# Shaping a minibinder against formyltetrahydrofolate deformylase

The surface of formyltetrahydrofolate deformylase covered here is mainly the face of a β-sheet, where valine, leucine, alanine and threonine side chains lie among charged neighbors. A 65-residue, three-helix minibinder rests its second and third helices on this face.

Target sequence: MPKKFVLTLTGPDRIGIVENVTGLLLDRGGNVETSRMARLGGEFAVLMLVSMPEERFADLEGAFDELKTQGYKVGTTPADRTHAESHVGWLPYVIEVHGADHEGIIHEVARHLAQHGISIEEMDSESAPASTSGVPVFAMSARVLVPPDESVRGWETGLEEIGWRLNLEIDVIAMET

Starting binder: SSPREEFEEFKEYLERRYPEYFDDFTEELFDNFLDVLESMGPKNEEDISKLLEIFLEVFLEFIKQ

Structure prediction before any mutation:
């Protein structure tokens, strides 16, 4: 059974740090399923969802020692547990968001959904320059489960209000059950 | 608000929304998120929001496991 975990790393933003970290993982049969990165000034962070053979995980801690001597903080969190909650009877929707990119779109949408007790099952987002103008465009797609009693309480209207406020197109698409 | 205060509000918000996913593993994850936030040293709301959005995305993948 592969071991799954979240790797968190912060430290000096140096050329080759991503190659170094991913190389340590690959050498031990690791597969990076998800990766998110940030830079602020001279600091770098990466957060990864990784799977690797369980028997190779112990070897990885020794590899972290070298990164730590180079000034990096490294943490791991186990992620291989069974999802326990049942959402029986919950209603599936896809929410699509499009518009000019700006800070906080994902947070605003996610906060609204959480306030209505809506479960986000999958989410993908991207920002890309438009080929003709160069102005970044934002696109997000989220698959969600809506509690049955919440489906009639105006959660979609609230998304429409967010769309008006942030100048975004928000489409709510009921999925077949 | 300070970055740490924003982070604690973010964590409390997710704990209220996803209480069934908050266990010792999740507490460890958020401890590591806080370490990342403090190491990165964001100085304004925009930088805080960028990090919290990354934490949200990672958290959502984490609870699918």
């Amino acid at each position: 059974m592969p071991k799954k975990f979240v790797l968190t790393l912060t430290g000096p933003d140096r050329i080759g740090i991503v190659e170094n970290v991913t190389g340590l993982l690959l050498d031990r049969g690791g597969n990076v399923e998800t990766s998110r990165m940030a830079r602020l000034g001279g600091e770098f962070a990466v957060l990864m969802l990784v799977s690797m053979p369980e028997e190779r995980f112990a070897d990885l801690e020794g590899a972290f020692d070298e990164l730590k001597t180079q000034g990096y903080k490294v943490g791991t969190t186990p992620a291989d547990r069974t999802h326990a909650e049942s959402h029986v009877g919950w209603l599936p929707y896809v929410i699509e968001v499009h518009g000019a990119d700006h800070e906080g779109i994902i947070h605003e949408v996610a906060r609204h959904l959480a306030q209505h007790g809506i479960s986000i099952e999958e989410m993908d987002s991207e920002s890309a320059p438009a080929s003709t103008s160069g102005v970044p465009v934002f696109a997000m797609s989220a698959r969600v489960l809506v509690p049955p009693d919440e489906s009639v309480r105006g959660w979609e209207t609230g998304l429409e209000e967010i769309g008006w406020r942030l100048n975004l197109e928000i489409d709510v698409i009921a999925m077949e059950t | 608000s300070s970055p740490r205060e924003e982070f604690e509000e973010f964590k409390e918000y997710l704990e209220r929304r996803y209480p069934e996913y908050f266990d010792d593993f999740t507490e460890e994850l958020f401890d590591n998120f806080l370490d990342v936030l403090e190491s990165m040293g964001p100085k304004n709301e925009e930088d805080i929001s960028k990090l919290l959005e990354i934490f949200l995305e990672v958290f959502l993948e984490f609870i699918k496991q």

Every structure and binding effect described here is computed rather than measured. Each variant alters the working design, the best binder so far, and its substitutions are carried forward only where stated.

## The rim and the helices on the sheet

The first variant combines Asp23 to Trp, Glu53 to Leu and Lys64 to Arg. The predicted effect on affinity is strongly detrimental. Asp23 originally forms a salt bridge with target Arg81, and Lys64 hydrogen-bonds to the backbone of target Glu121. Tryptophan cannot replace the charge pair, which may contribute, but the variant has no reliable pose to inspect.

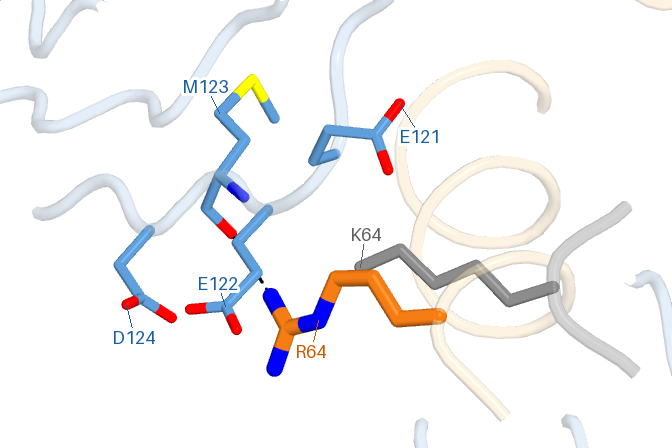
Lys64 to Arg near target Glu121 and Met123, with the old side chain gray, the new one orange and target residues blue. Dashes in these pictures mark polar contacts in a single prediction; the description keeps to bonds found in a majority of the models.

Modeling suggests that, upon changing Tyr13 to Leu, Leu29 to His and Gln65 to Arg, the binder loses much of its affinity. In the working design, Tyr13 and Gln65 hydrogen-bond to target Arg111 and Lys4, respectively, while Leu29 lies against target Val6 and Thr77. The new contacts are uncertain, but histidine may be too polar there, and arginine may repel the lysine.

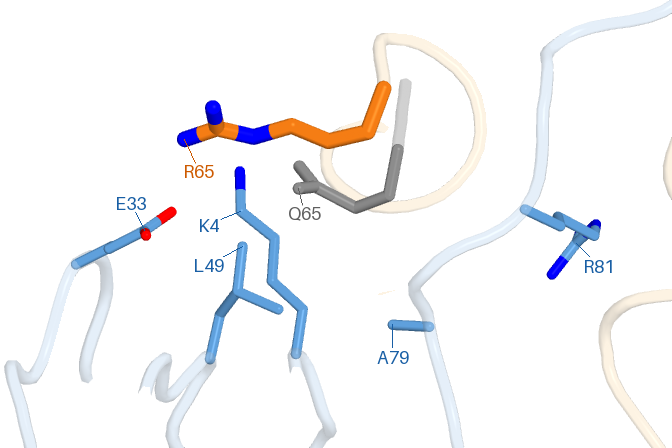
Gln65 to Arg, overlaid on the earlier pose, near target Lys4, Leu49 and Ala79.

Once Phe55 to Met, Val58 to Ala and Ile63 to Arg are introduced, the binder is predicted to become far weaker. Phe55 and Val58 both cover target Leu47, whereas Ile63 only grazes target His83. Alanine plausibly leaves the hydrophobic center underfilled, although no dependable structure confirms this.

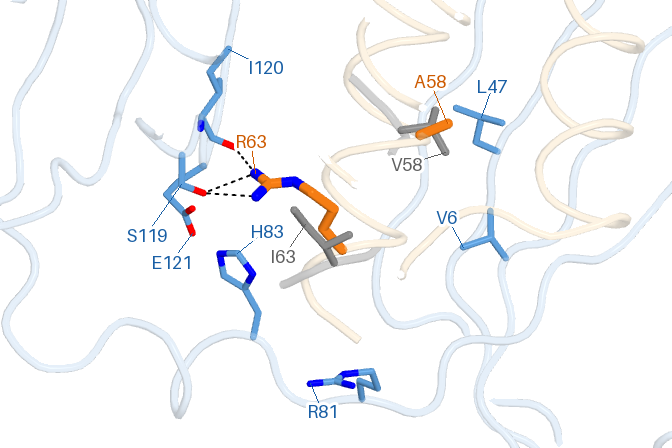
Ile63 to Arg and Val58 to Ala, with target Val6, Leu47 and His83.

Applied to the working design, Leu29 to Ala, Val36 to Ala and Ser49 to Val strongly disfavor predicted binding. Ser49 is peripheral, but Leu29 covers target Val6, and Val36 meets target Thr8 and Thr10. Shortening both probably strips packing from helix 2, and the binder's placement becomes unclear.

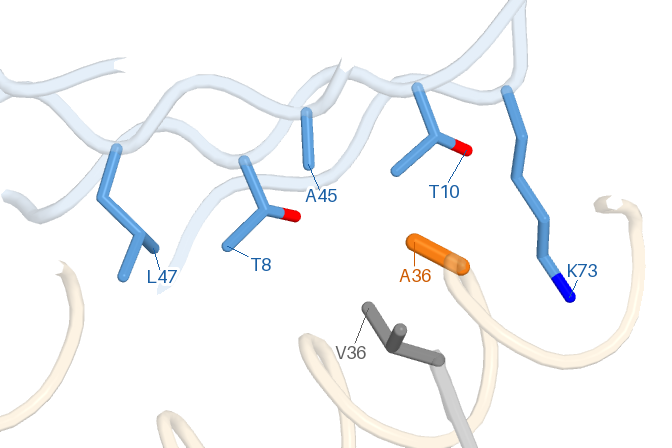
Val36 to Ala beside target Thr8, Thr10 and Ala45.

After Arg17 to Ser, Glu20 to Asp and Glu53 to Trp, the computed affinity is much lower. Serine is probably too short for Arg17's contacts with target Ala114 and Gly117, and aspartate keeps a negative charge where Glu20 approaches target Glu85. Glu53 only brushes target Ile106. Without a trustworthy pose, these peripheral contacts do not explain so large a loss.

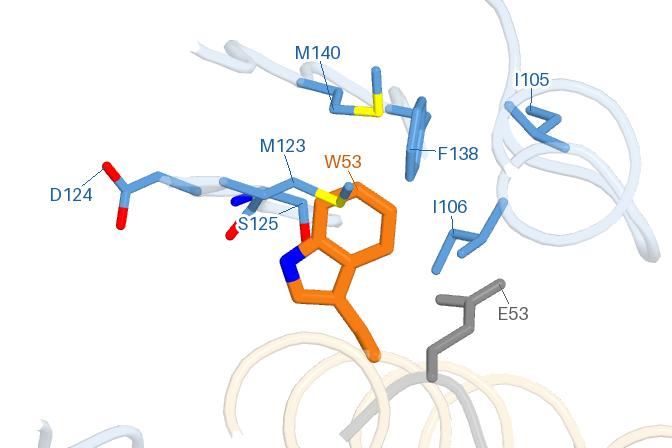
Glu53 to Trp near target Ile106, Met123 and Phe138.

For Glu20 to Asn, Asn32 to Ile and Leu60 to Phe, the expected effect is severely detrimental. The new geometry is unresolved, but isoleucine cannot reproduce the hydrogen bond from Asn32 to target Thr77, and phenylalanine adds bulk where Leu60 meets target Ile120. These costs may outweigh any relief of repulsion at position 20.

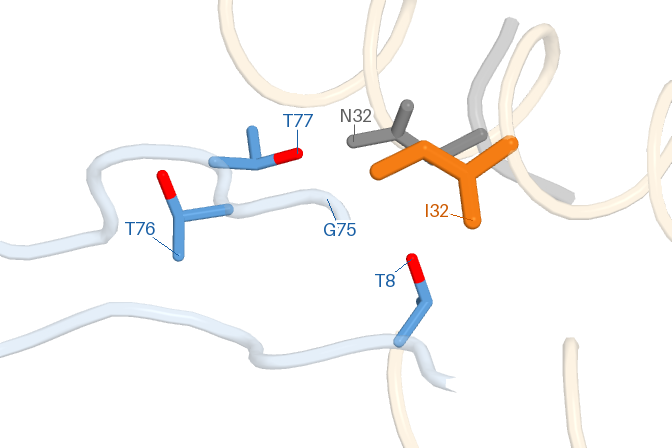
Asn32 to Ile, overlaid on the earlier pose, beside target Thr8 and Thr77.

## The strands around target Ala38 and Leu47

With Phe25 to Asp, Met40 to Leu and Ile54 to Met, modeling suggests that the binder gains affinity. Met54 keeps isoleucine's contacts with target Arg36 and Ala38 and also reaches Met37 and Leu47, perhaps because an unbranched chain extends farther across the sheet. Binder Leu40 covers less than methionine but retains target Leu40, Glu43, Phe44 and Ala45. Asp25 stays on target Pro78 while releasing Arg81.

Nearby, target Lys73 trades a hydrogen bond with binder Ser39 for a salt bridge with binder Asp35. No substitution can be credited alone, and all three enter the working design.

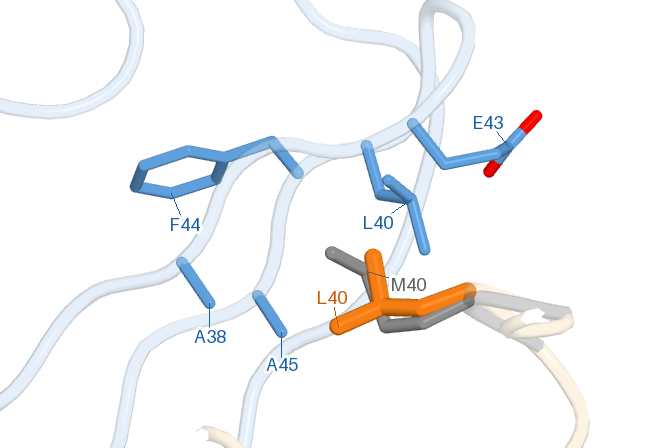
Met40 to Leu, with the old binder overlaid on the new pose, among target Leu40, Glu43, Phe44 and Ala45.

Once Glu20 to Leu, Asp35 to Arg and Phe55 to Ile are introduced, the modeled binder becomes weaker. Charge reversal removes the salt bridge to target Lys73, and Ile55 scarcely reaches target Leu47, which phenylalanine covers. The binder shifts, with Leu20 just brushing target Arg81. Either lost interaction could contribute.

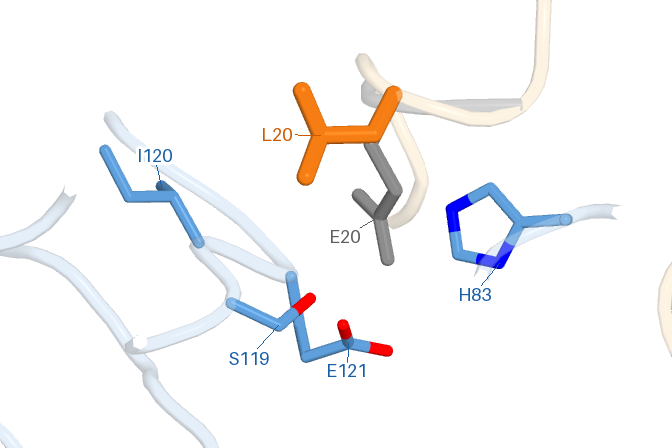
Glu20 to Leu, with the old binder overlaid on the new pose, near target His83 and Ile120.

Applied together, Asp35 to Trp, Leu40 to His and Met54 to Tyr are expected to disfavor binding heavily. Rings replace the partner of target Lys73 and the flexible chains around target Ala45 and Ala38. They may fit poorly against the sheet, though no credible pose emerges.

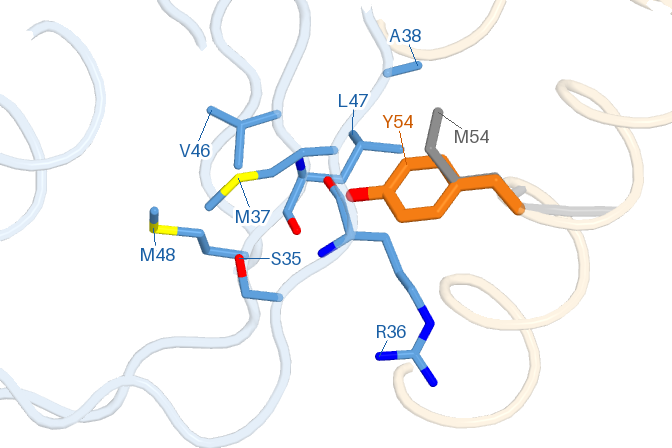
Met54 to Tyr, overlaid on the earlier pose, beside target Arg36, Ala38 and Leu47.

After Glu28 to Lys, Leu29 to Asp and Val58 to Leu, predicted affinity is far lower. Beforehand, Glu28 touches target Thr77, Leu29 target Val6, and Val58 target Arg36 and Leu47. The new arrangement is uncertain, but burying a carboxylate against valine is a likely penalty.

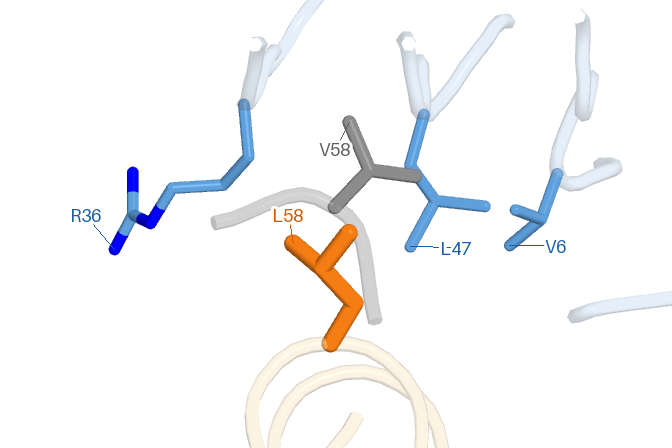
Val58 to Leu among target Val6, Arg36 and Leu47.

For Val36 to Ile, Leu51 to Phe and Phe62 to Gln, the computed effect is highly detrimental. Phe62 spreads over target Val6, Thr77 and Ala79, a patch that polar glutamine probably covers poorly. The other substitutions add bulk near target Ala45 and Ala38, and the binder cannot be placed reliably.

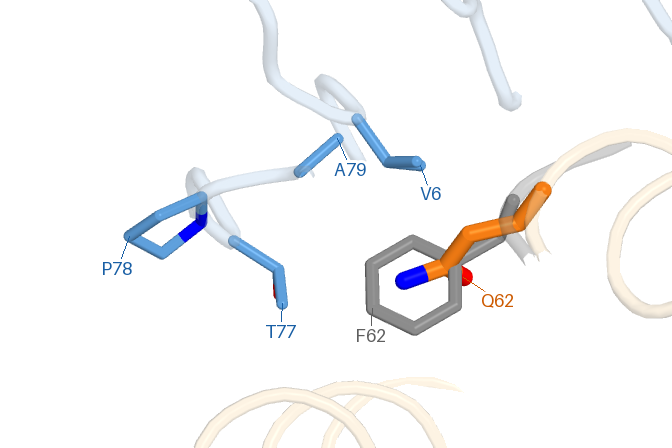
Phe62 to Gln, overlaid on the earlier pose, near target Val6, Thr77 and Ala79.

Modeling suggests that, upon changing Leu40 to Val, Phe62 to Tyr and Gln65 to Val, the binder loses a great deal of affinity. The shorter Val40 keeps target Leu40 but loses Glu43, Phe44 and Ala45. Tyr62 gives up target Thr77, and Val65 touches target Lys4 without hydrogen-bonding to it. The salt bridge from binder Asp35 also disappears, so several losses may add up.

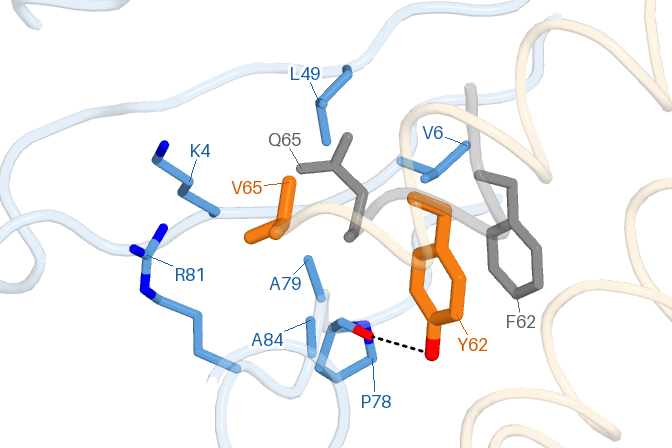
Gln65 to Val and Phe62 to Tyr, with target Lys4, Val6, Leu49 and Ala79.

Once Asp25 to Glu, Phe33 to Ile and Met54 to Lys are in place, a much weaker binder is predicted. Asp25 sits by target Pro78, while Phe33 and Met54 share target Leu47. Removing a ring and introducing charge there, close to target Arg36, could spoil the packing, although the resulting pose is undetermined.

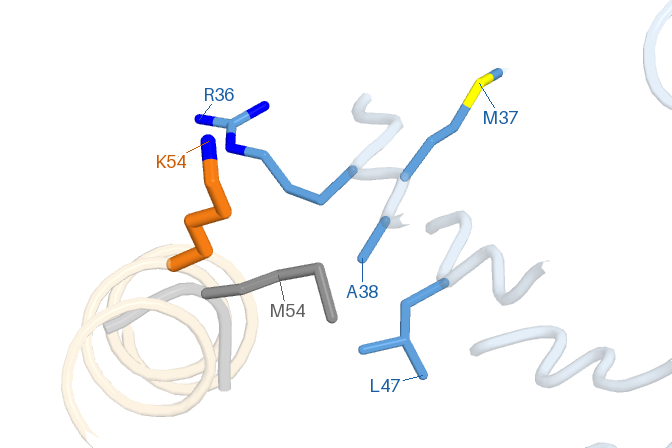
Met54 to Lys, overlaid on the earlier pose, beside target Arg36, Met37 and Leu47.

## Helix 2 and the edge near target Lys73

Applied to the working design, Phe30 to Met, Asp35 to Thr and Ser39 to Gly favor predicted binding. Thr35 leans on target Lys73 without a salt bridge. Ser39 rests on target Thr10, whereas Gly39 only skims target Thr10 and Glu43. Neither residue at position 30 makes steady contact. The contacts do not explain the gain, but they suggest that the salt bridge is dispensable. This variant becomes the working design.

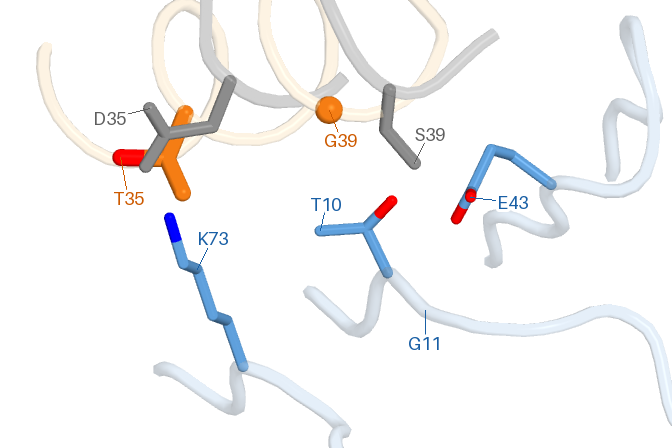
Asp35 to Thr and Ser39 to Gly, with target Thr10, Glu43 and Lys73.

After Leu29 to Asp, Phe33 to Tyr and Leu40 to Ile, the expected affinity is sharply lower. Charge again replaces the leucine facing target Val6, a hydroxyl joins the ring facing target Leu47, and side-chain branching changes beside target Phe44. Any of these could disturb nonpolar packing, and no convincing pose separates them.

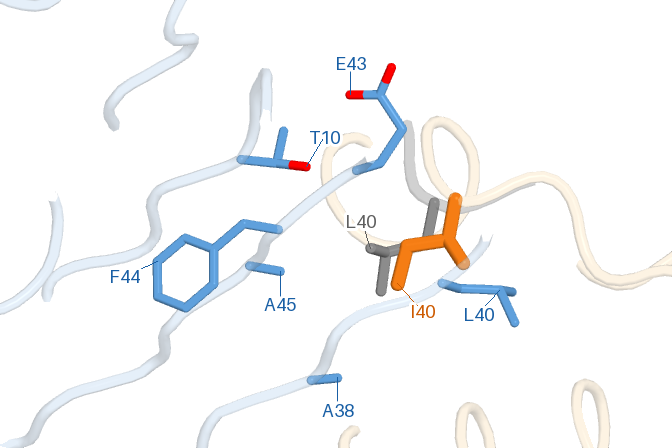
Leu40 to Ile, overlaid on the earlier pose, among target Leu40, Phe44 and Ala45.

For Glu20 to Gln, Thr35 to Ser and Asn44 to Thr, the modeled effect is strongly detrimental. Positions 20 and 44 lack steady contacts before and after, while serine, a methyl group smaller than threonine, loses target Lys73. The binder shifts, and its Leu40 leaves target Phe44 and Ala45. A new hydrogen bond from binder Thr26 to target Arg81 apparently does not compensate.

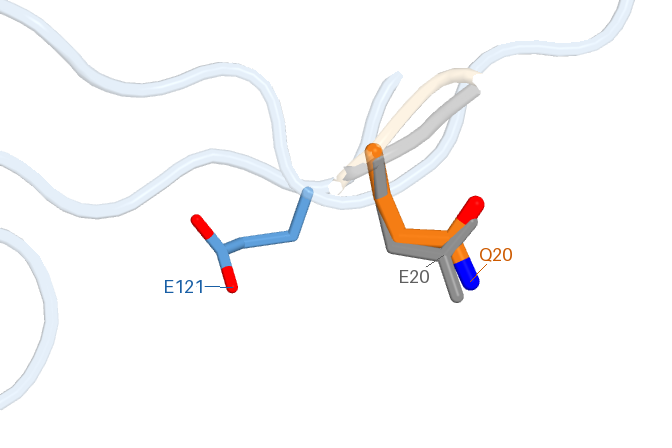
Glu20 to Gln, with the old binder overlaid on the new pose, near target Glu121.

## The patch around target Val6

With Glu28 to Lys, Val58 to Met and Phe62 to Tyr, modeling suggests that the binder gains affinity. Position 28 exchanges contact with target Thr77 for a hydrogen bond to the backbone of target Thr76. Met58 leaves target Arg36, keeps Leu47 and adds Val6, Thr34 and Met48, while Tyr62 retains target Val6 and Ala79.

Methionine's reach may fill the center more completely, though its effect is not isolated. Lys28 and Tyr62 each also occur in a rejected variant, a reminder that a group's outcome need not apply to every member. All three substitutions are kept.

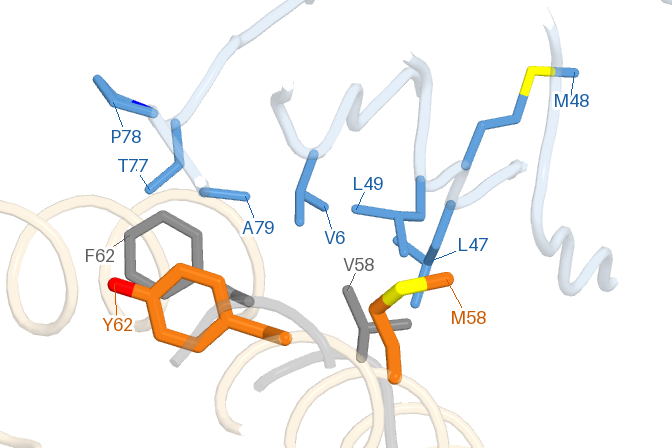
Phe62 to Tyr and Val58 to Met, with target Val6, Leu47, Met48 and Ala79.

## The interface as a whole

This last variant is the best overall, with far better predicted binding than the start. It carries Phe25 to Asp, Glu28 to Lys, Phe30 to Met, Asp35 to Thr, Ser39 to Gly, Met40 to Leu, Ile54 to Met, Val58 to Met and Phe62 to Tyr.

Final binder: SSPREEFEEFKEYLERRYPEYFDDDTEKLMDNFLTVLEGLGPKNEEDISKLLEMFLEMFLEYIKQ

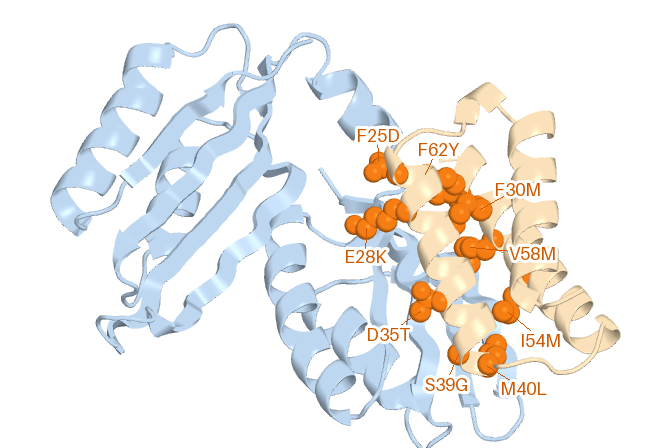
The final complex, with the target pale blue, the binder pale orange and side chains that differ from the start as orange spheres.

The predictions favor a hydrophobic cover over target Val6 and Leu47: leucine at binder position 29, phenylalanines at 33 and 55, flexible methionines at 54 and 58, and an aromatic ring at 62. Leucine at binder position 40 extends it toward target Phe44 and Ala45, and threonine at 35 rests against target Lys73. Around this center, the favored design has salt bridges from Asp23 and Glu57 to target Arg81 and Arg36, and hydrogen bonds from Lys28, Asn32 and Gln65 to target Thr76, Thr77 and Lys4, respectively.

Because the substitutions come in groups, what to avoid remains an inference. The predictions disfavor variants with polar or charged replacements at binder positions 29 and 54, glutamine at 62, alanine at 29, 36 or 58, and histidine or a β-branched side chain at 40.